Editing a minibinder against a bacterial ATPase

Our target is a bacterial ATPase, or possibly one domain of it, with this sequence: MKRESWRGSEQWPGHDDGENPNSPYYEKRKYPEPTVCSDCGLVYHKGHWANSQIAPPHSSKEKCPACRRVADRNPGGVVILQGKYLNAHESEILNVAKNQEKLANEHRPLQRIMWTKNNADALEIAVTNFHLARRIGEAIHHAHKGEFEVKYSEGDRFARVYWRREA

We start from this minibinder: MDYLFKIAKFQLYRSENFSDKEAKEIFKVLKKILKKFKKPEAKKSILKFFLELLQNELKKISPNEFIKELEKKAKKQ

This is the structural model for those sequences.
Amino acid sequence: MKRESWRGSEQWPGHDDGENPNSPYYEKRKYPEPTVCSDCGLVYHKGHWANSQIAPPHSSKEKCPACRRVADRNPGGVVILQGKYLNAHESEILNVAKNQEKLANEHRPLQRIMWTKNNADALEIAVTNFHLARRIGEAIHHAHKGEFEVKYSEGDRFARVYWRREA
Amino acid sequence: MDYLFKIAKFQLYRSENFSDKEAKEIFKVLKKILKKFKKPEAKKSILKFFLELLQNELKKISPNEFIKELEKKAKKQ
Repeated sequence: MKRESWRGSEQWPGHDDGENPNSPYYEKRKYPEPTVCSDCGLVYHKGHWANSQIAPPHSSKEKCPACRRVADRNPGGVVILQGKYLNAHESEILNVAKNQEKLANEHRPLQRIMWTKNNADALEIAVTNFHLARRIGEAIHHAHKGEFEVKYSEGDRFARVYWRREA
Repeated sequence: MDYLFKIAKFQLYRSENFSDKEAKEIFKVLKKILKKFKKPEAKKSILKFFLELLQNELKKISPNEFIKELEKKAKKQ
């Protein structure tokens, strides 16, 4: 009875930022179709931002919700990685995170890594979407084991993902 | 502008660095600072700095130090 589905948007009533009236990135009116993201080149078509090969000349330009999050420094989730194991395996772990972003790109192109920050024994990965944060943590846990925990903030669709491995 | 202010409030209250009481005090200081500026550009610069200061999950900052940094930023406007 307490089992939860891990199927992305189907398990949550909220929509992507542009489609969610409670999001600060809510798109109150539809853009002309096509509209091209001025920063990343995504194309707004059929009511969604998606990858497209080429936008026609003279397409309207706007900033997509993911690029707006980058400009506002407002992540939808953060992955916090800690422990001595990280020191020896940082490149491998970052590649796992980048692979999750790549896998999302085809169908969920608004889900992306915003930045990474590190200090001596810790790494922070900020992402635009809490589902991507969770998937990154799960993938790192699957590939490298360690301790894994997710904390959700219900008010703003935000997740903090903790992972730790000392040895 | 209004959406950045909304974002700033949400991030402040979701922060694990501050109690609700501390967050309320920080937010009160932010509102007082923003009232002193008429130009949207200055308000936006202060809000973006506020968000940048909040987003460092690897480092903790005390409420007093946070307010001090915010006031320092405001004086440079």

Every structure and every effect on binding that follows comes from computation, and none from an experiment.

The first design changes F to Q at position 10, in the binder's first helix, and K to L at position 48, in its third. Due to these edits, the predicted interaction is greatly reinforced. F10 only grazed the target's D156, and Q10 has no lasting partner. K48 formed a hydrogen bond to the backbone of the target's A71, whereas L48 rests against D72. Meanwhile, the binder's Q11 gains a hydrogen bond to the backbone of R73, and its R14 loses a salt bridge with D156. Leucine may sit more comfortably on the target's helix than a flexible, charged lysine, but we cannot divide the credit. Both edits go forward into the running best.

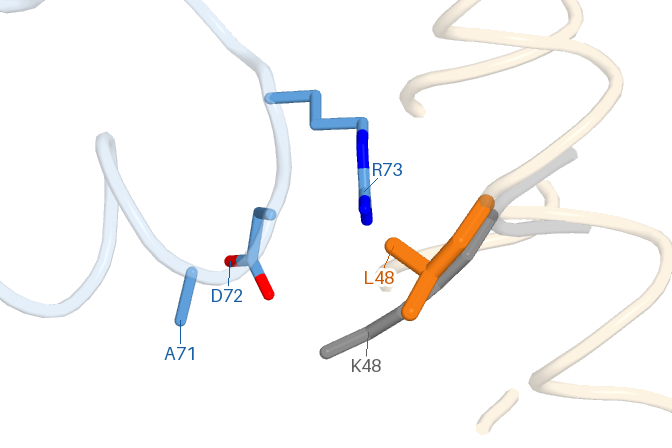
K to L at position 48 beside A71, D72 and R73, with the old side chain in gray, the new one in orange and the target's residues in blue. Each close-up shows one of several predicted models, with close polar atoms joined by dashes; the text follows the consensus of the predictions, so the two can differ.

Next comes E to L at position 57, in a binder loop. After this edit, the binder is predicted to hold on far more loosely than the running best does. E57 lies against the target's V78, I80 and E124, hydrogen bonds through its backbone to E124, and forms a salt bridge with R160. With leucine, the binder cannot be placed reliably. The nonpolar neighbors might seem to invite leucine, but the charge pairing with R160 probably matters more. We keep E57.

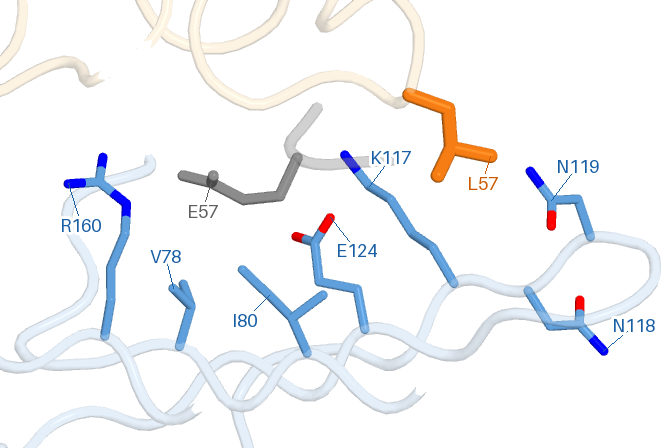
E to L at position 57, laid onto the earlier design's pose, near the target's V78, I80, E124 and R160.

Now take L to E at position 48, with N to E at loop position 56. Under these edits, the modelled interface becomes much weaker. L48 leaned on the target's D72 and N56 brushed K117 and E124, but neither glutamate finds a consistent partner. The binder's Q55 also leaves P75, and its E57 loses I80 and the backbone bond to E124, although I7 reaches D72 and L58 reaches N119. Each new negative charge arrives near an acidic target residue, so repulsion is plausible at either site. Neither edit stays.

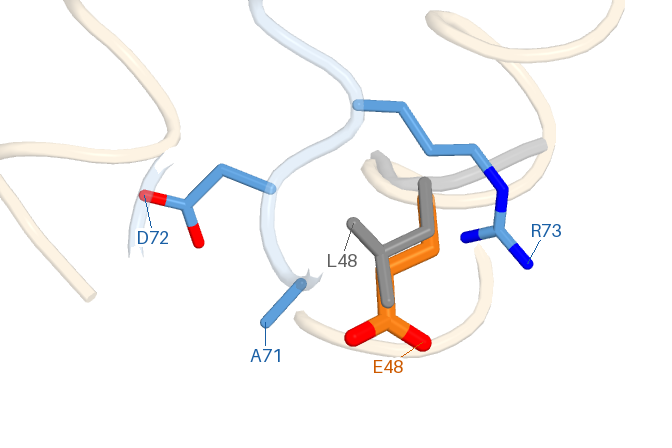
L to E at position 48, with the target's A71, D72 and R73.

Back in the first helix, we have L to K at position 4 and Q to D at position 11. As a variant of the running best, this design is predicted to be a far weaker binder. L4 touches the target's D72, and Q11 hydrogen bonds to N74 and the backbone of R73. The variant has no dependable bound arrangement to inspect. Aspartate is shorter than glutamine and cannot donate a hydrogen bond, which could be the trouble, but the lysine may contribute too. We drop both.

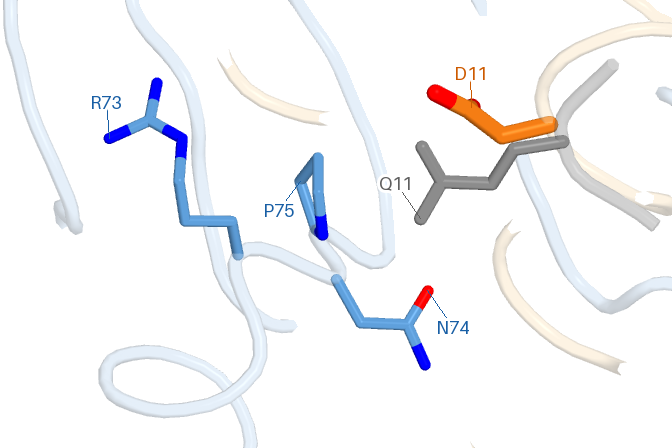
Q to D at position 11, with the target's R73, N74 and P75.

Consider L to E at position 51, in the third helix. Due to this edit, the predicted interaction is undermined. Both side chains merely skim the target's D72 and R73, so the contacts do not explain the loss. A negative charge near D72 may be unwelcome, or leucine may help support the binder's own fold. L51 remains.

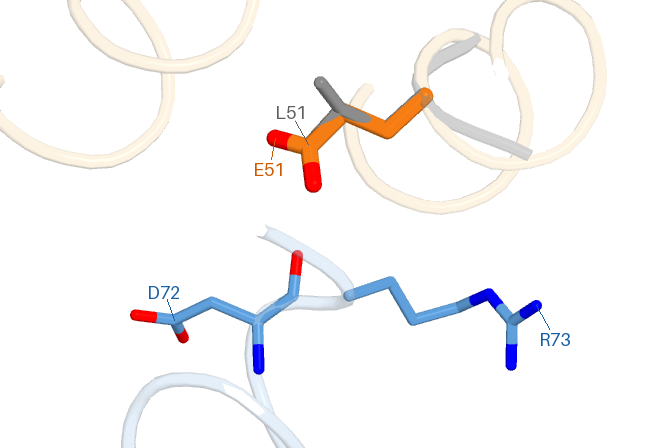
L to E at position 51, with the target's D72 and R73.

What about I to V at position 7, in the first helix? After this edit, the binder is expected to grip the target much more loosely than the running best does. Valine touches the target's N74 just as isoleucine does, so no lost partner accounts for this. It is one carbon smaller, and perhaps fills the space less snugly. We stay with isoleucine.

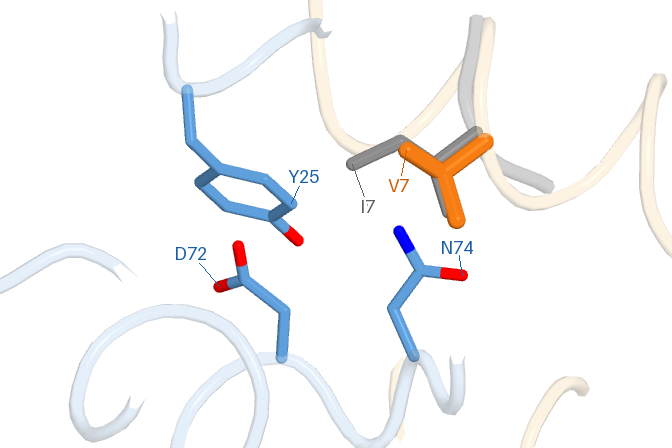
I to V at position 7, with the target's Y25, D72 and N74.

Here are two loop edits, F to Y at position 18 and L to S at position 58. Under this pair, the computed interface becomes far weaker. Neither aromatic residue at 18 keeps up any contact with the target. L58, however, nestles among the target's K117, N118, A122, L123 and E124, while the small, polar serine only grazes N119. The binder's Q55 also loses P75. Emptying that patch is the likelier cause, though an effect of tyrosine on the fold cannot be excluded. Both edits are set aside.

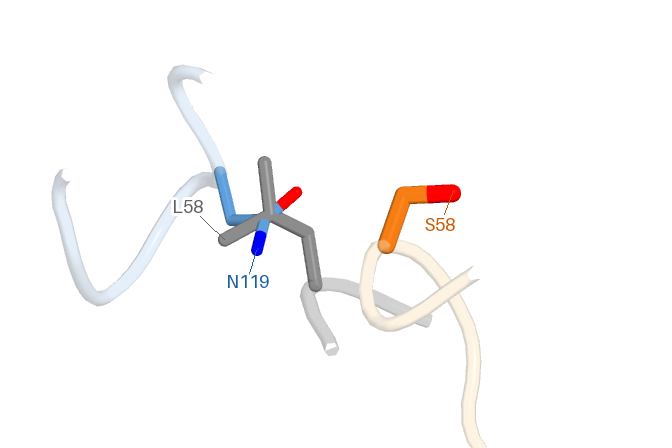
L to S at position 58 near the target's N119, with the old binder laid onto the new pose.

The next design combines E to A at position 57 with L to F at position 58. As a variant of the running best, it is a much weaker binder in the prediction. Its placement is too uncertain to give us new contacts. Alanine cannot form the salt bridge with the target's R160, and phenylalanine may be too bulky for the patch around A122 and L123. Either could be responsible, and we keep neither.

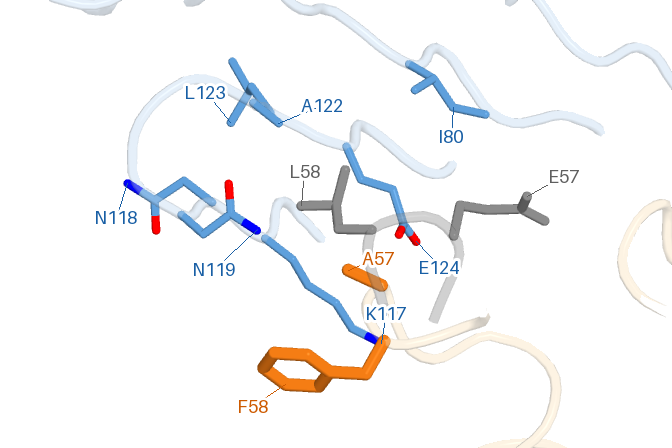
L to F at position 58 and E to A at position 57, laid onto the earlier design's pose, near the target's I80, N118, A122, L123 and E124.

In the same loop, we try Q to N at position 55. Due to this edit, the predicted interaction is strongly reinforced. Q55 lay against the target's P75 and W115. N55 keeps those contacts, hydrogen bonds to the backbone of R73, and uses its own backbone to bond with K117. The amide is the same, but it sits one carbon closer to the main chain, which seems to position it better and let the loop settle against the target. N55 joins Q10 and L48 in the running best.

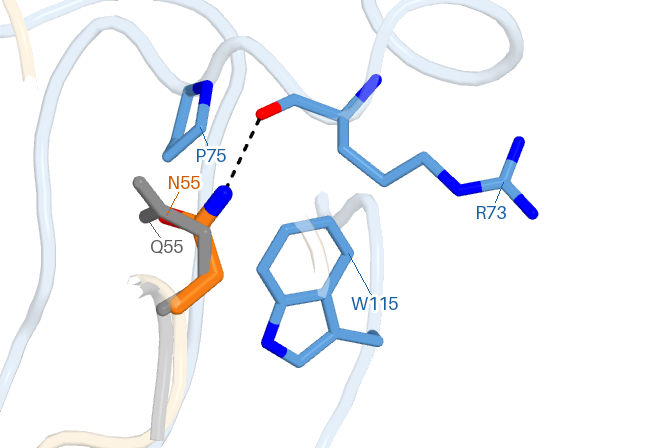
Q to N at position 55, with the target's R73, P75 and W115.

Now we change E to R at position 52, in the third helix, and E to A at position 57. After these edits, the binder's predicted hold is far looser than that of the running best. E52 forms a salt bridge with the target's R73, as E57 does with R160, and the variant yields no trustworthy complex. Both charge pairs are removed, and the new arginine could repel R73, but we cannot apportion the loss. The glutamates stay.

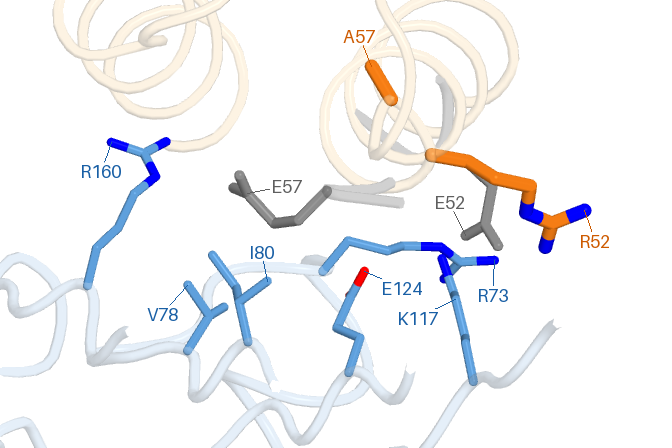
E to A at position 57 and E to R at position 52, laid onto the earlier design's pose, near the target's R73, V78, I80, E124 and R160.

We turn to R to L at position 14, in the first helix. Under this edit, the interface is expected to become much weaker. R14 hydrogen bonds to the backbone of the target's P75, lies against F158, and bonds through its own backbone to R160. With leucine, the binding position is unresolved. You might expect relief at removing a positive charge close to R160, but arginine's reach and hydrogen bonding apparently outweigh that repulsion. R14 is retained.

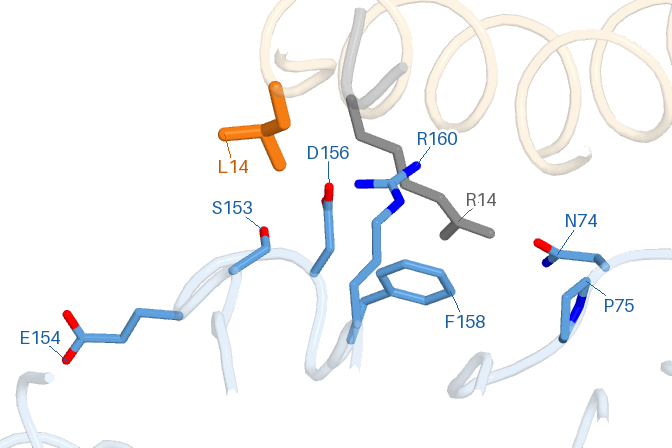
R to L at position 14, with the target's P75, D156, F158 and R160.

Take Y to F at position 3, in the first helix, together with N to L at position 55. As a variant of the running best, this is predicted to bind far more weakly. F3 still touches the target's D72 and adds P24 and Y25, but loses tyrosine's hydrogen bond to D72. L55 lies against R73, P75 and W115 without the hydrogen bonds of N55. The binder's L51 gains contact with R73, while Q11 and R14 lose their bonds to the backbones of R73 and P75, and R14 moves away from R160. Extra nonpolar contact seems a poor trade for these hydrogen bonds, and we discard the pair.

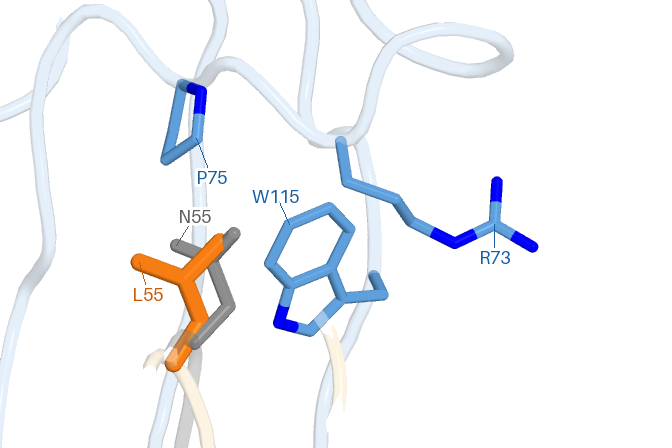
N to L at position 55, with the target's R73, P75 and W115.

Then there is L to F at position 4. Due to this edit, the modelled interaction is undermined. The ring meets the target's D72, as leucine did. Farther off, the binder's E52 settles against R73, and its N55 loses the backbone bond to K117. The extra bulk may shift how the binder sits, though the local contacts give no clear reason. We keep L4.

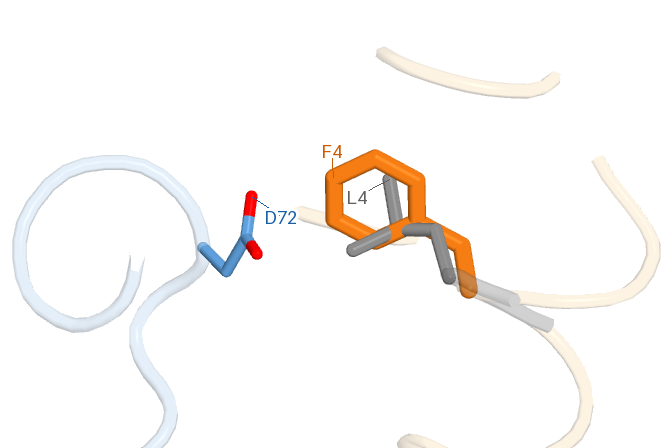
L to F at position 4, with the target's D72.

This design pairs I to V at position 7 with R to M at position 14. After these edits, the binder is predicted to hold on much more loosely than the running best does. No reliable arrangement emerges, so we cannot follow the former contacts with the target's N74, P75, F158 and R160. Methionine is long but lacks arginine's hydrogen bond donors. Yet valine alone was already very costly, so this says little about methionine itself. Neither is adopted.

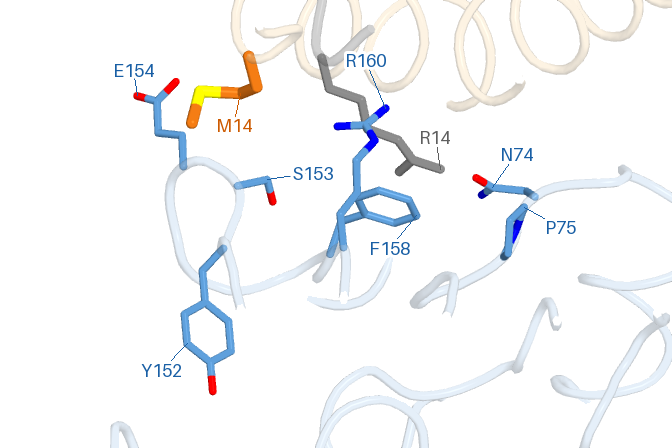
R to M at position 14, with the target's N74, P75, F158 and R160.

Next we have L to Q at position 48 and E to F at position 57. Under these edits, the predicted interface becomes far weaker. L48 rests against the target's D72 and R73, while Q48 keeps D72 and hydrogen bonds to R73 and the backbone of A71. F57 preserves glutamate's neighbors and backbone bond and adds F158, but cannot form the salt bridge with R160. The binder's E52 settles against R73, Q11 loses its bond to the R73 backbone, and R14 loses its bonds to P75 and R160. So new contacts do not guarantee a gain. The missing salt bridge fits the other results at 57, although Q48 may share the blame. Both edits are dropped.

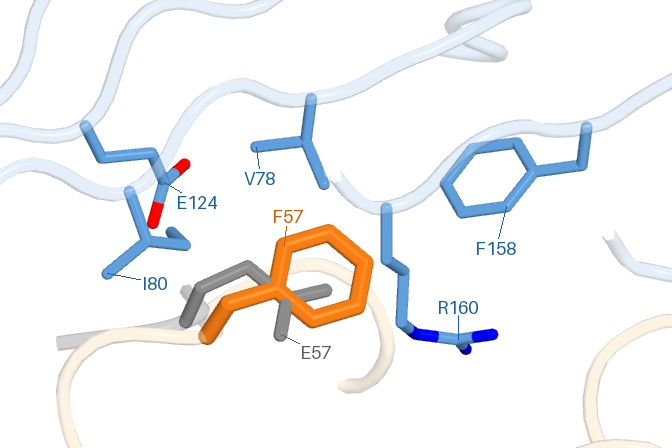
E to F at position 57, with the target's V78, I80, E124, F158 and R160.

Now consider Q to R at position 11, with E to D at position 16, in the loop after the first helix. As a variant of the running best, this design is a weaker binder by prediction. R11 touches the target's P75 but gives up glutamine's hydrogen bonds to R73 and N74. The shorter D16 keeps the hydrogen bond to Y162 and the contact with R160, but its salt bridge moves from K151 to R160. Again the binder's E52 settles against R73 and N55 loses its bond to K117. The lost hydrogen bonds are a plausible cause, but the two edits are not separated, and neither goes forward.

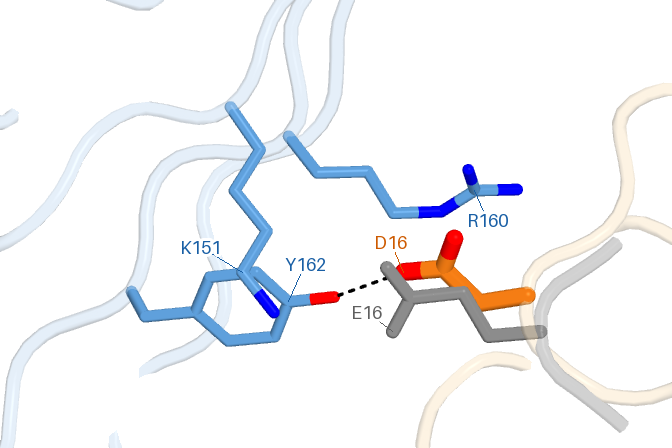
E to D at position 16, with the target's K151, R160 and Y162.

The best design overall therefore carries F to Q at position 10, K to L at position 48 and Q to N at position 55. Its interface is modelled with confidence, and it is predicted to bind far better than the starting design.

Here is its sequence: MDYLFKIAKQQLYRSENFSDKEAKEIFKVLKKILKKFKKPEAKKSILLFFLELLNNELKKISPNEFIKELEKKAKKQ

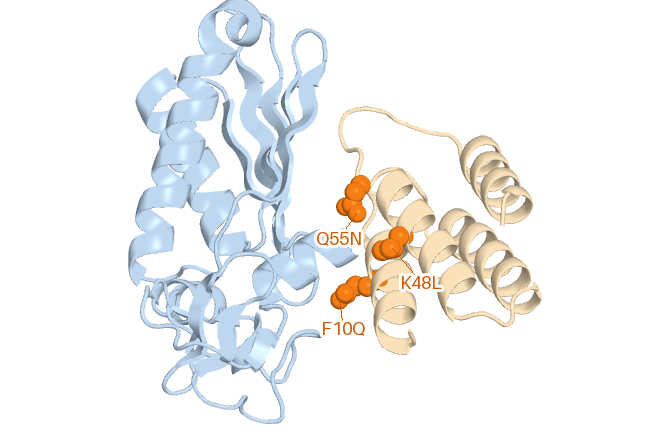
The whole final complex, with the target in pale blue, the binder in pale orange and the side chains that differ from the start as orange spheres.

So what does this target want? Along its stretch from D72 to P75, the predictions favor well-placed hydrogen bonds, especially to the backbone, surrounded by nonpolar side chains of the appropriate size. On the binder, the clearest cases are asparagine at 55, arginine at 14 and isoleucine at 7, with leucines preferred at 4 and 51. On the target's strands, they favor glutamate at binder position 57, paired with R160.

With less certainty, because the edits came in pairs, they favor the binder's Y3 and Q11 for hydrogen bonds, E16 and E52 for pairing with the target's K151 and R73, L48 against D72 and R73, and L58 against A122 and L123. Q10 is carried along without a direct role at the interface. The predictions advise against adding acidic residues near D72, shrinking the side chain at 7, enlarging the one at 4, and replacing the polar anchors at 14, 55 and 57 with nonpolar side chains, even when those would touch more of the target.